The target is a bacterial toxin 50 domain-containing protein from Staphylococcus, possibly just one domain of it: MKGKQTPSYTLLKNDELNKMLNQKFGTGRLIIENERKWKNKEIINFGQIIGKYYIDGKFIETKWGTVHYSKTGSHIIPNGKEGK

The starting binder is a nanobody, numbered here straight along its chain: EVQLVESGGGLVQPGGSLRLSCAASGVSSNVLVMGWFRQAPGKGREFVATHVRRGGRSRTNYADSVKGRFTISRDNAGNSVYLQMNSLRAEDTAVYYCLFADPGIDPDSDEYNYWGQGTQVTVSS

Predicted structure:
């Protein structure tokens, strides 16, 4: 079963993703664990297709991504609507 | 030690206004995330408003239930965040908490999440 997992991937170059992040950071939902801990993540609807995610044996296009913040940089992992 | 002190809560009639303040000490003025969350009795803590600063830019975001009525702002000279609440409704009754948060060098071990103790807002006839 686990040998069939395939990770999400982006359809855009890194510089385009960075531009979209600069436009959309802070507009999404911050992920708070146990009502106490911001997990350095923000779920954003980017308003355009940014990549694909894998579910039920298929790759599906998505406008949604989770931003992973860090002090040295940030990156975007595409996922389903509202982070699913 | 980091301390966040909320103030400005109270009892107000529907349609009224309150201004919440959150003053921080021991925190850098470069904190990425500042915001307000609220918790009504018997419910989980829910998002109200955020002010996110990144790369010299700032963005604000609001829960749909408060858009057009609430405004978050930030004091550039100090580590304070504010929530102006207008046109208050009974469903806005909750304890309001401020959040100051920043990612650490290690995002998995981060301890840069600071919450205030809360201030009560009660909207009642």
């Amino acid at each position: 079963m686990k040998g069939k997992q395939t990770p999400s991937y982006t359809l855009l170059k890194n510089d385009e993703l960075n531009k979209m992040l600069n436009q959309k950071f802070g507009t999404g939902r911050l992920i708070i664990e146990n009502e106490r801990k911001w997990k350095n993540k923000e779920i954003i609807n980017f308003g355009q297709i940014i990549g694909k995610y894998y579910i039920d044996g298929k790759f599906i296009e998505t406008k949604w991504g989770t931003v992973h913040y860090s002090k040295t940089g940030s990156h975007i992992i595409p996922n389903g609507k509202e982070g699913k | 030690e980091v301390q966040l002190v909320e103030s400005g809560g109270g009892l107000v009639q529907p349609g009224g206004s309150l201004r919440l303040s959150c003053a921080a000490s021991g925190v850098s003025s470069n904190v990425l995330v500042m915001g307000w969350f609220r918790q009504a009795p018997g419910k989980g803590r829910e998002f109200v408003a955020t002010h996110v600063r990144r790369g010299g830019r700032s963005r604000t975001n609001y829960a749909d239930s408060v858009k057009g009525r609430f405004t978050i702002s930030r004091d550039n000279a100090g580590n304070s965040v504010y929530l102006q609440m207008n046109s208050l409704r009974a469903e806005d009754t909750a304890v309001y908490y401020c959040l100051f948060a920043d990612p650490g060098i290690d995002p998995d071990s981060d301890e840069y999440n600071y919450w205030g103790q809360g201030t009560q807002v009660t909207v009642s006839s």

The site has a helical stretch at L21 to K24, followed by a loop carrying F25. Nearby lie a strand running through R36, K37 and W38, and a second loop from Y69 to T72. The nanobody's CDR2 covers the F25 region, while its CDR3 lies across W38, N40 and the second loop, with support from CDR1 and the framework. Every structure and binding effect described here is a computed prediction, and none has been measured in a lab.

Each variant is built on the current lead, the best design so far. The first carries D102E in CDR3, and according to the prediction it binds about as well as the starting design. The aspartate only grazes the target's W38, N40 and K71, and the glutamate grazes W38 and N40. A longer side chain with the same charge finds no new grip, and D102 stays.

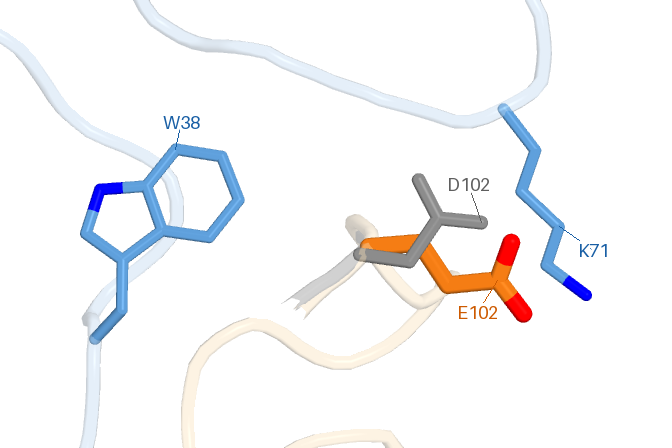
D102E near the target's W38 and K71, with the old side chain in gray, the new one in orange and target residues in blue. Here and below, any dashes link polar atoms that lie close in one sampled model; a bond that most other predictions lack is treated as absent in the text.

Should R54Y in CDR2 and D110Y in CDR3 be adopted together, the target is predicted to be held more tightly. R54 rests against the target's L21 and F25 and hydrogen bonds to N22. Tyrosine gives up that bond, keeps L21 and F25, and reaches Y69 and S74, hydrogen bonding to the latter. A ring with a polar tip plausibly suits this largely hydrophobic patch.

At position 110, a salt bridge to the target's K37 gives way to packing against K39 and N40, and the neighboring S109 gains a backbone hydrogen bond to N40. The swaps arrive together, so neither can claim the gain alone. Both go into the current lead.

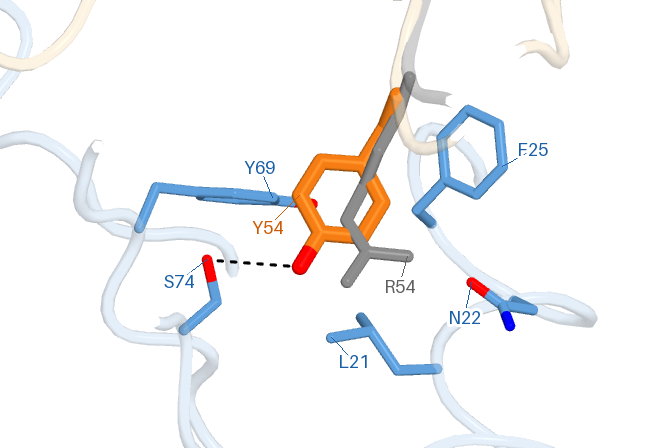
R54Y with the target's L21, N22, F25, Y69 and S74.

Introduced into the current lead, G104Y produces a large loss in predicted binding. This CDR3 glycine sits lightly against the target's S70 and K71. Tyrosine packs against both, but the binder's P103 loses touch with S70, and a salt bridge that the lead makes from D102 to K71 disappears. The added bulk seems to displace its neighbors.

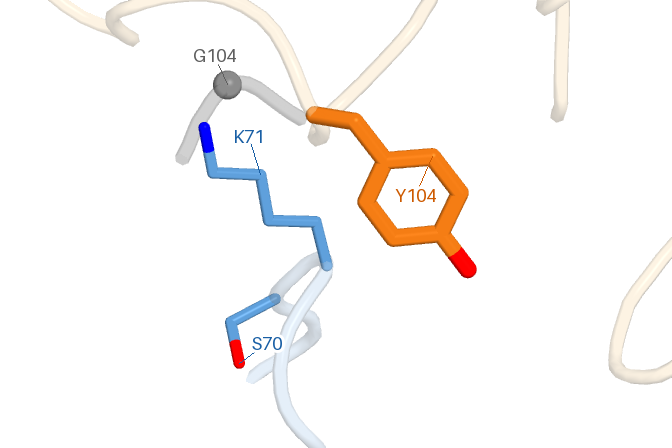
G104Y beside the target's S70 and K71.

Next come I105G and N113L, both in CDR3, and the result is modelled as a far looser binder than the current lead. I105 only brushes the target's S70, K71 and T72, whereas N113 lies against K37 and W38 and hydrogen bonds to the W38 backbone. The variant has no reliable bound structure, so its contacts cannot tell us which swap is responsible.

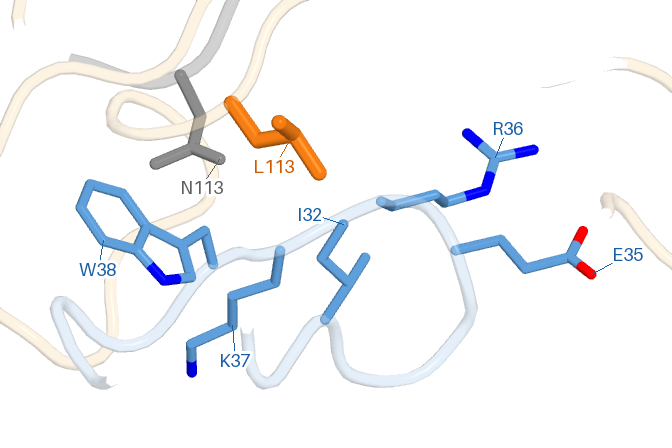
N113L with the target's I32, E35, R36, K37 and W38.

On its own, N113L is expected to weaken the complex greatly, again leaving no trustworthy pose. This swap is therefore enough for a large loss, and the effect of I105G remains unknown. Leucine is close to asparagine in size but lacks its amide, which suggests that the hydrogen bond to the target's strand backbone matters.

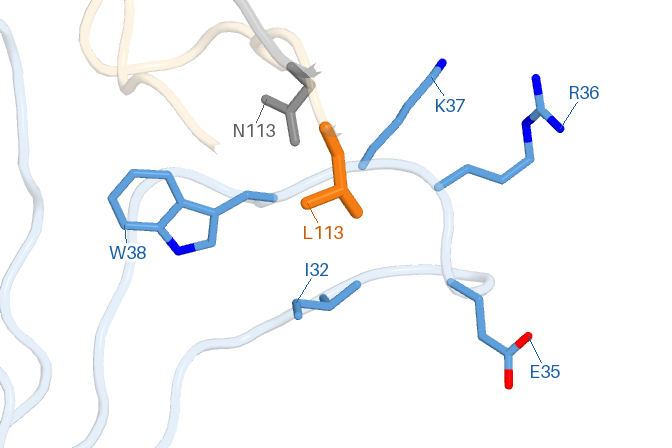
N113L as a single swap, near the target's I32 and E35 to W38.

According to the prediction, the R59W variant binds far worse than the current lead. This CDR2 arginine hydrogen bonds to the backbone of the target's N22 and Q23 and lies along Q23, F25 and T27. With tryptophan, the binder cannot be placed with confidence. Backbone carbonyls at the end of a helix are good partners for arginine's flexible reach and multiple donors, which a rigid ring probably cannot imitate.

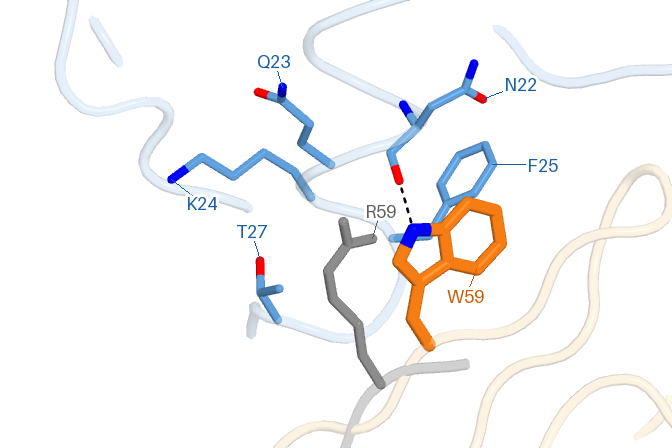
R59W with the target's N22, Q23, K24, F25 and T27.

Should G104E be adopted, the predicted hold on the target becomes much weaker. Glutamate might look like a natural partner for the target's K71, but it only packs against the lysine and forms no salt bridge. The bond from the binder's S109 to N40 also goes. With two very different side chains faring badly here, the loop may need glycine's small size or backbone freedom.

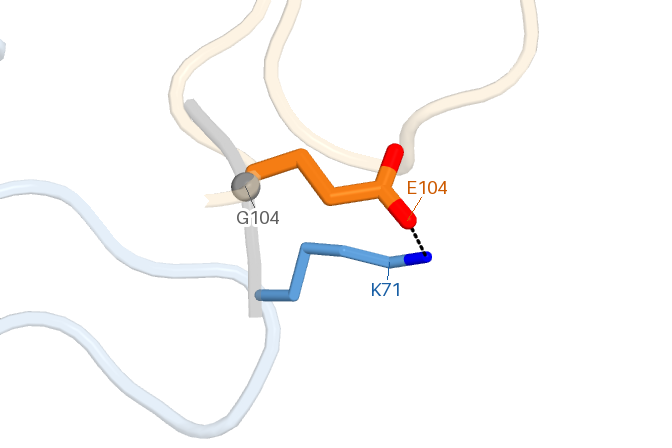
G104E next to the target's K71.

Introduced together, R57H in CDR2 and P103E in CDR3 produce a large drop in computed binding. Histidine leans on the target's F25 just as arginine does. The visible change is at 103, where proline nestles among the target's W38, N40, Y69 and S70. Glutamate keeps Y69 and S70 and adds K71, but leaves W38 and N40. That makes P103E the likelier culprit, though the pair cannot prove it.

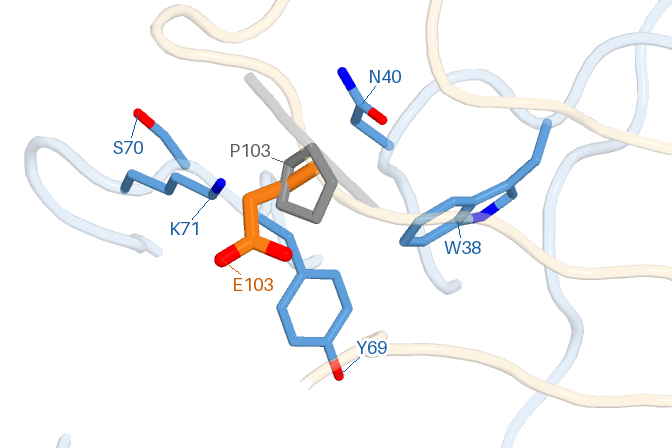
P103E among the target's W38, N40, Y69, S70 and K71.

P103D is evaluated alone, and it makes a much looser binder in the model. Aspartate abandons all of proline's partners and packs only against the target's K71. The binder's D102 loses its salt bridge, and S109 and Y110 both let go of N40. A charged group is probably a poor fit between the target's aromatic W38 and Y69, and losing proline may loosen the loop as well.

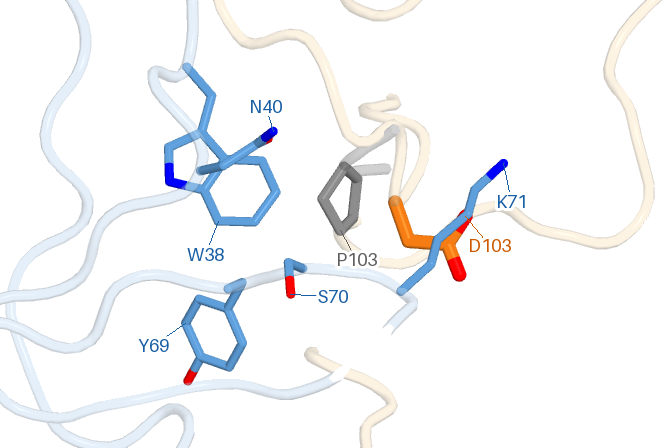
P103D with the target's W38, N40, Y69, S70 and K71.

The swap Y110E is expected to leave binding essentially unchanged. Tyrosine's packing against the target's K39 and N40 is replaced by glutamate's packing against K37, and the S109 bond to N40 is lost at no clear cost. Position 110 appears tolerant, which hints that R54Y supplies much of the earlier gain. The lead keeps its tyrosine.

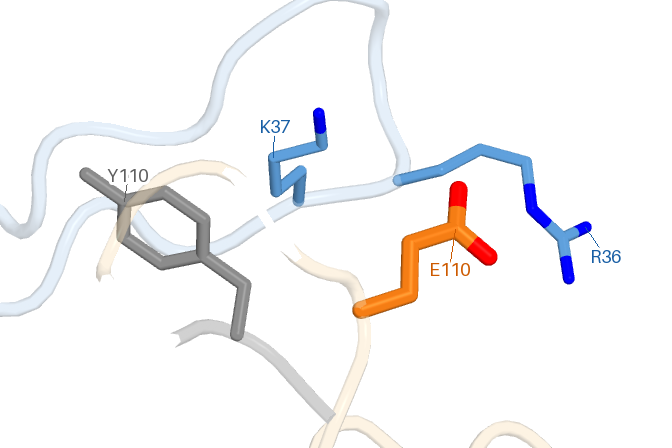
Y110E near the target's R36 and K37, with the old binder laid onto the new pose.

According to the prediction, V52A in CDR2 binds about as well as the current lead. Valine touches the target's F25 and G26, while the smaller alanine keeps only F25. Over in CDR3, I105 picks up packing and a backbone hydrogen bond with the target's T72. Either the changes offset each other or neither matters much, and V52 stays.

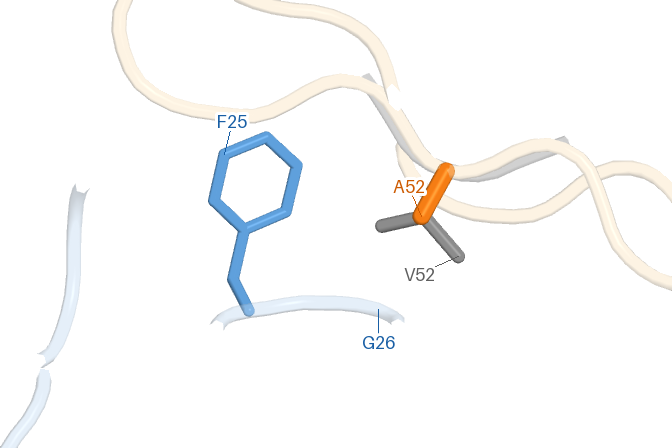
V52A against the target's F25 and G26.

Should L32F in CDR1 and R59L in CDR2 be adopted, the target is expected to be held more weakly. L32 rests on the target's Y69, whereas the larger phenylalanine makes no lasting contact. Leucine at 59 keeps F25 but cannot make arginine's hydrogen bonds to the N22 and Q23 backbone. Both positions give something up, so the blame cannot be divided.

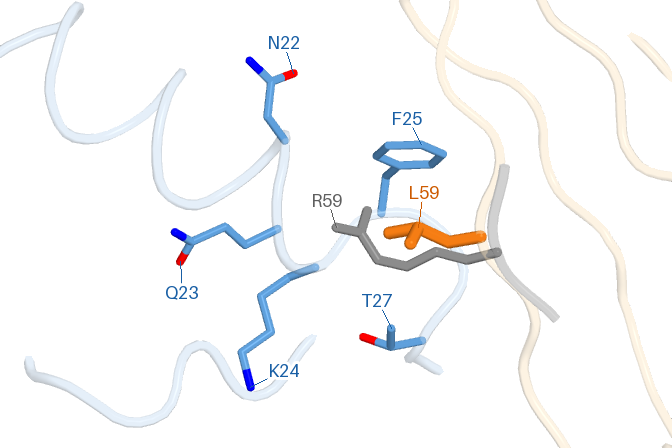
R59L with the target's N22 to F25 and T27.

Introduced into the current lead, R57F and P103L produce no net change in predicted binding. Phenylalanine takes over arginine's contact with the target's F25. Leucine keeps all of proline's partners, including W38 and N40, and adds K71, although the binder's D102 loses its salt bridge. This suggests that another aliphatic side chain can serve at 103, but one swap could be masking the other. Neither is kept.

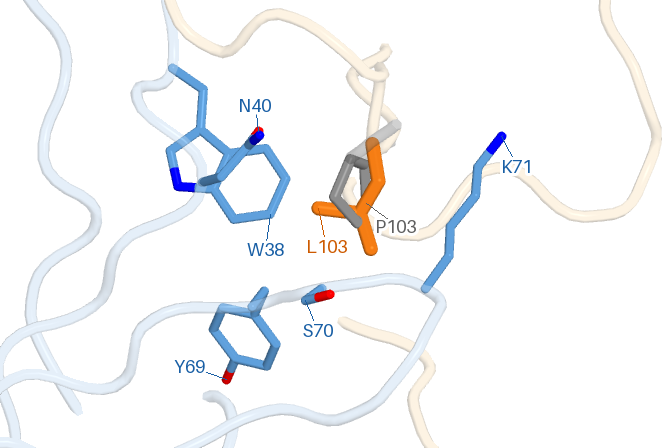
P103L among the target's W38, N40, Y69, S70 and K71.

Now P103D is paired with Y110Q, and the result is predicted to be a far looser binder than the current lead. Aspartate leaves proline's niche and just skims the target's K71, while glutamine has no stable contact in place of tyrosine's with K39 and N40. P103D already causes a large loss alone, so this says little about Y110Q.

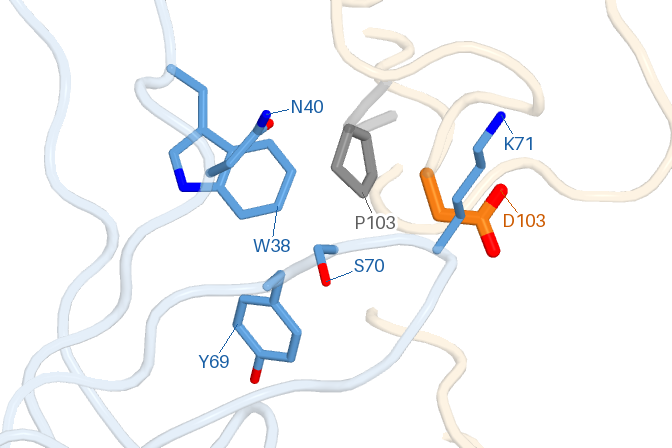
P103D, from the paired variant, with the target's W38, N40, Y69, S70 and K71.

The swap P103F is expected to weaken the complex, though less severely than aspartate does. Phenylalanine packs against the target's Y69, S70 and K71 but misses W38 and N40, and the D102 salt bridge is lost. Being hydrophobic is apparently not enough. Of the residues tried at 103, only proline and leucine keep W38 and N40, and every variant that loses them fares worse.

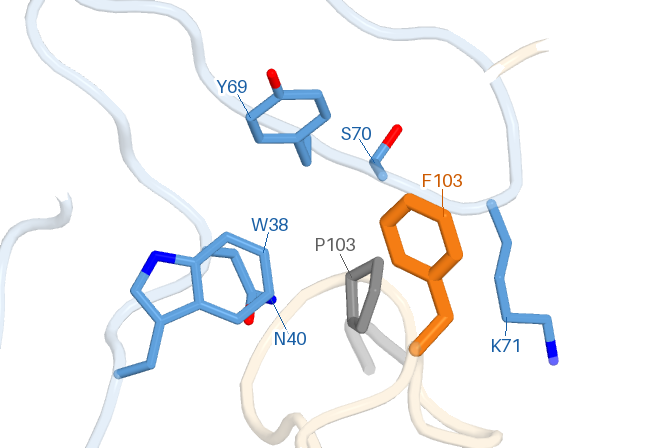
P103F with the target's W38, N40, Y69, S70 and K71.

According to the prediction, R59E binds far worse than the current lead, and no dependable pose emerges. Glutamate reverses the charge and cannot donate hydrogen bonds to the target's N22 and Q23 carbonyls. Together with the tryptophan and leucine variants, this points to a specific need for arginine's donors at 59.

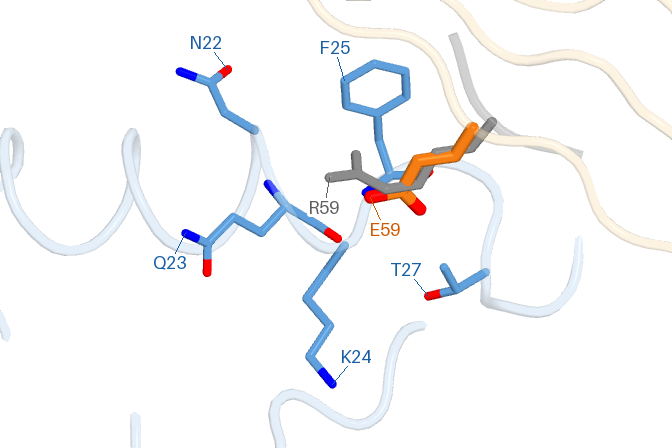
R59E near the target's N22, Q23, K24, F25 and T27.

Should R57L be adopted, the target is predicted to be held more tightly. Both side chains rest on the target's F25, and leucine may simply suit the ring while removing a positive charge near a lysine-rich target. The variants with uncharged histidine or phenylalanine here show no gain, but both also change P103.

The new contacts are over in CDR3. I105 packs against the target's T72 and makes a backbone hydrogen bond to it, and P107 settles on S70, while N113 stops packing on W38. Since V52A gains the same T72 contacts without benefit, the contacts explain this result only in part. L57 joins the current lead.

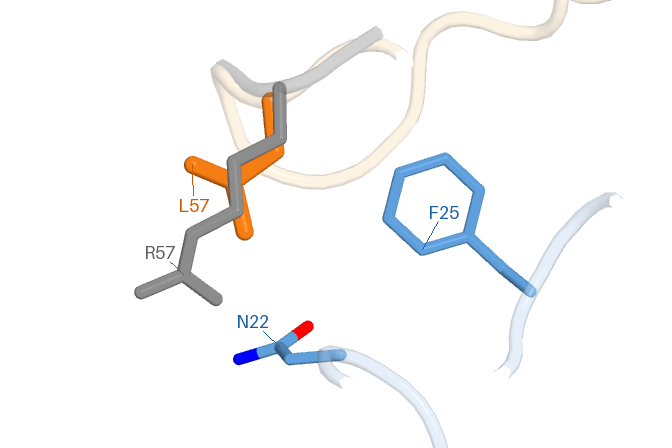
R57L with the target's N22 and F25.

Introduced into the current lead, S29P produces no appreciable change in computed binding. Neither serine nor proline makes lasting contact with the target from this CDR1 position, and any stiffening of the loop brings no visible benefit. S29 stays.

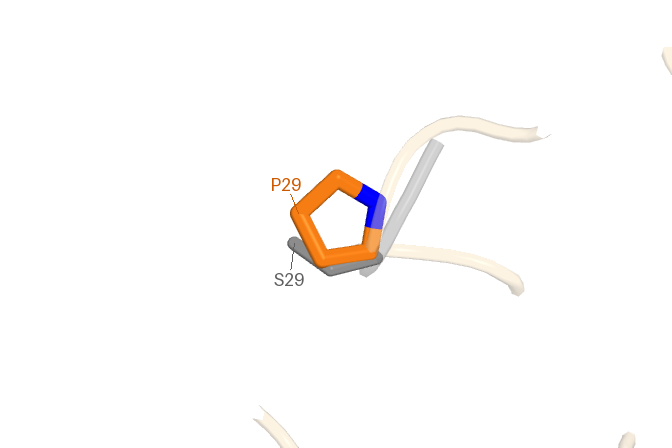
S29P, with no target residue close enough to be drawn.

The best design overall carries R54Y, R57L and D110Y. It is predicted to bind far better than the starting nanobody, with moderate confidence in the modelled interface: EVQLVESGGGLVQPGGSLRLSCAASGVSSNVLVMGWFRQAPGKGREFVATHVRYGGLSRTNYADSVKGRFTISRDNAGNSVYLQMNSLRAEDTAVYYCLFADPGIDPDSYEYNYWGQGTQVTVSS

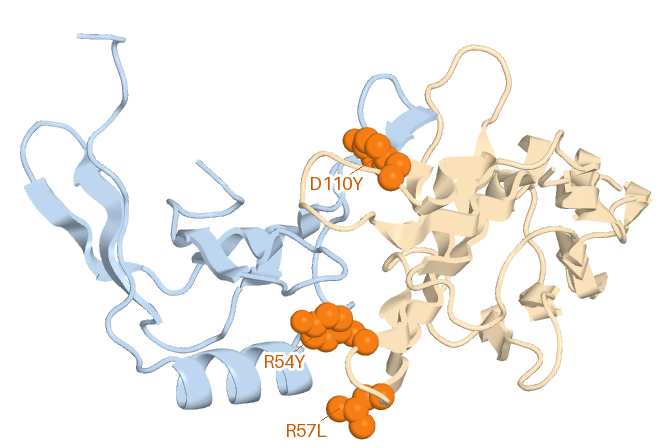
The whole final complex, with the target in pale blue, the binder in pale orange and the side chains that differ from the start as orange spheres.

So what does this target want? Around its F25, the predictions favor hydrophobic cover from CDR2: leucine at 57, and a tyrosine at 54 that reaches from L21 across to Y69 and S74. They also favor keeping the binder's R59 and N113, whose polar side chains hydrogen bond to the target's backbone at N22 and Q23 and at W38, respectively. Hydrophobic replacements at either position, or an acid at 59, are best avoided.

In CDR3, the predictions favor proline at 103, or perhaps leucine, seated against the target's W38, N40 and Y69, followed by glycine at 104. Acids and large aromatics fare badly at both positions, even with the target's K71 close by. Binder positions 29, 52, 102 and 110 look more forgiving, at least for the single swaps tried. The framework's F37, R45, N61 and W115 also touch the target but remain untested.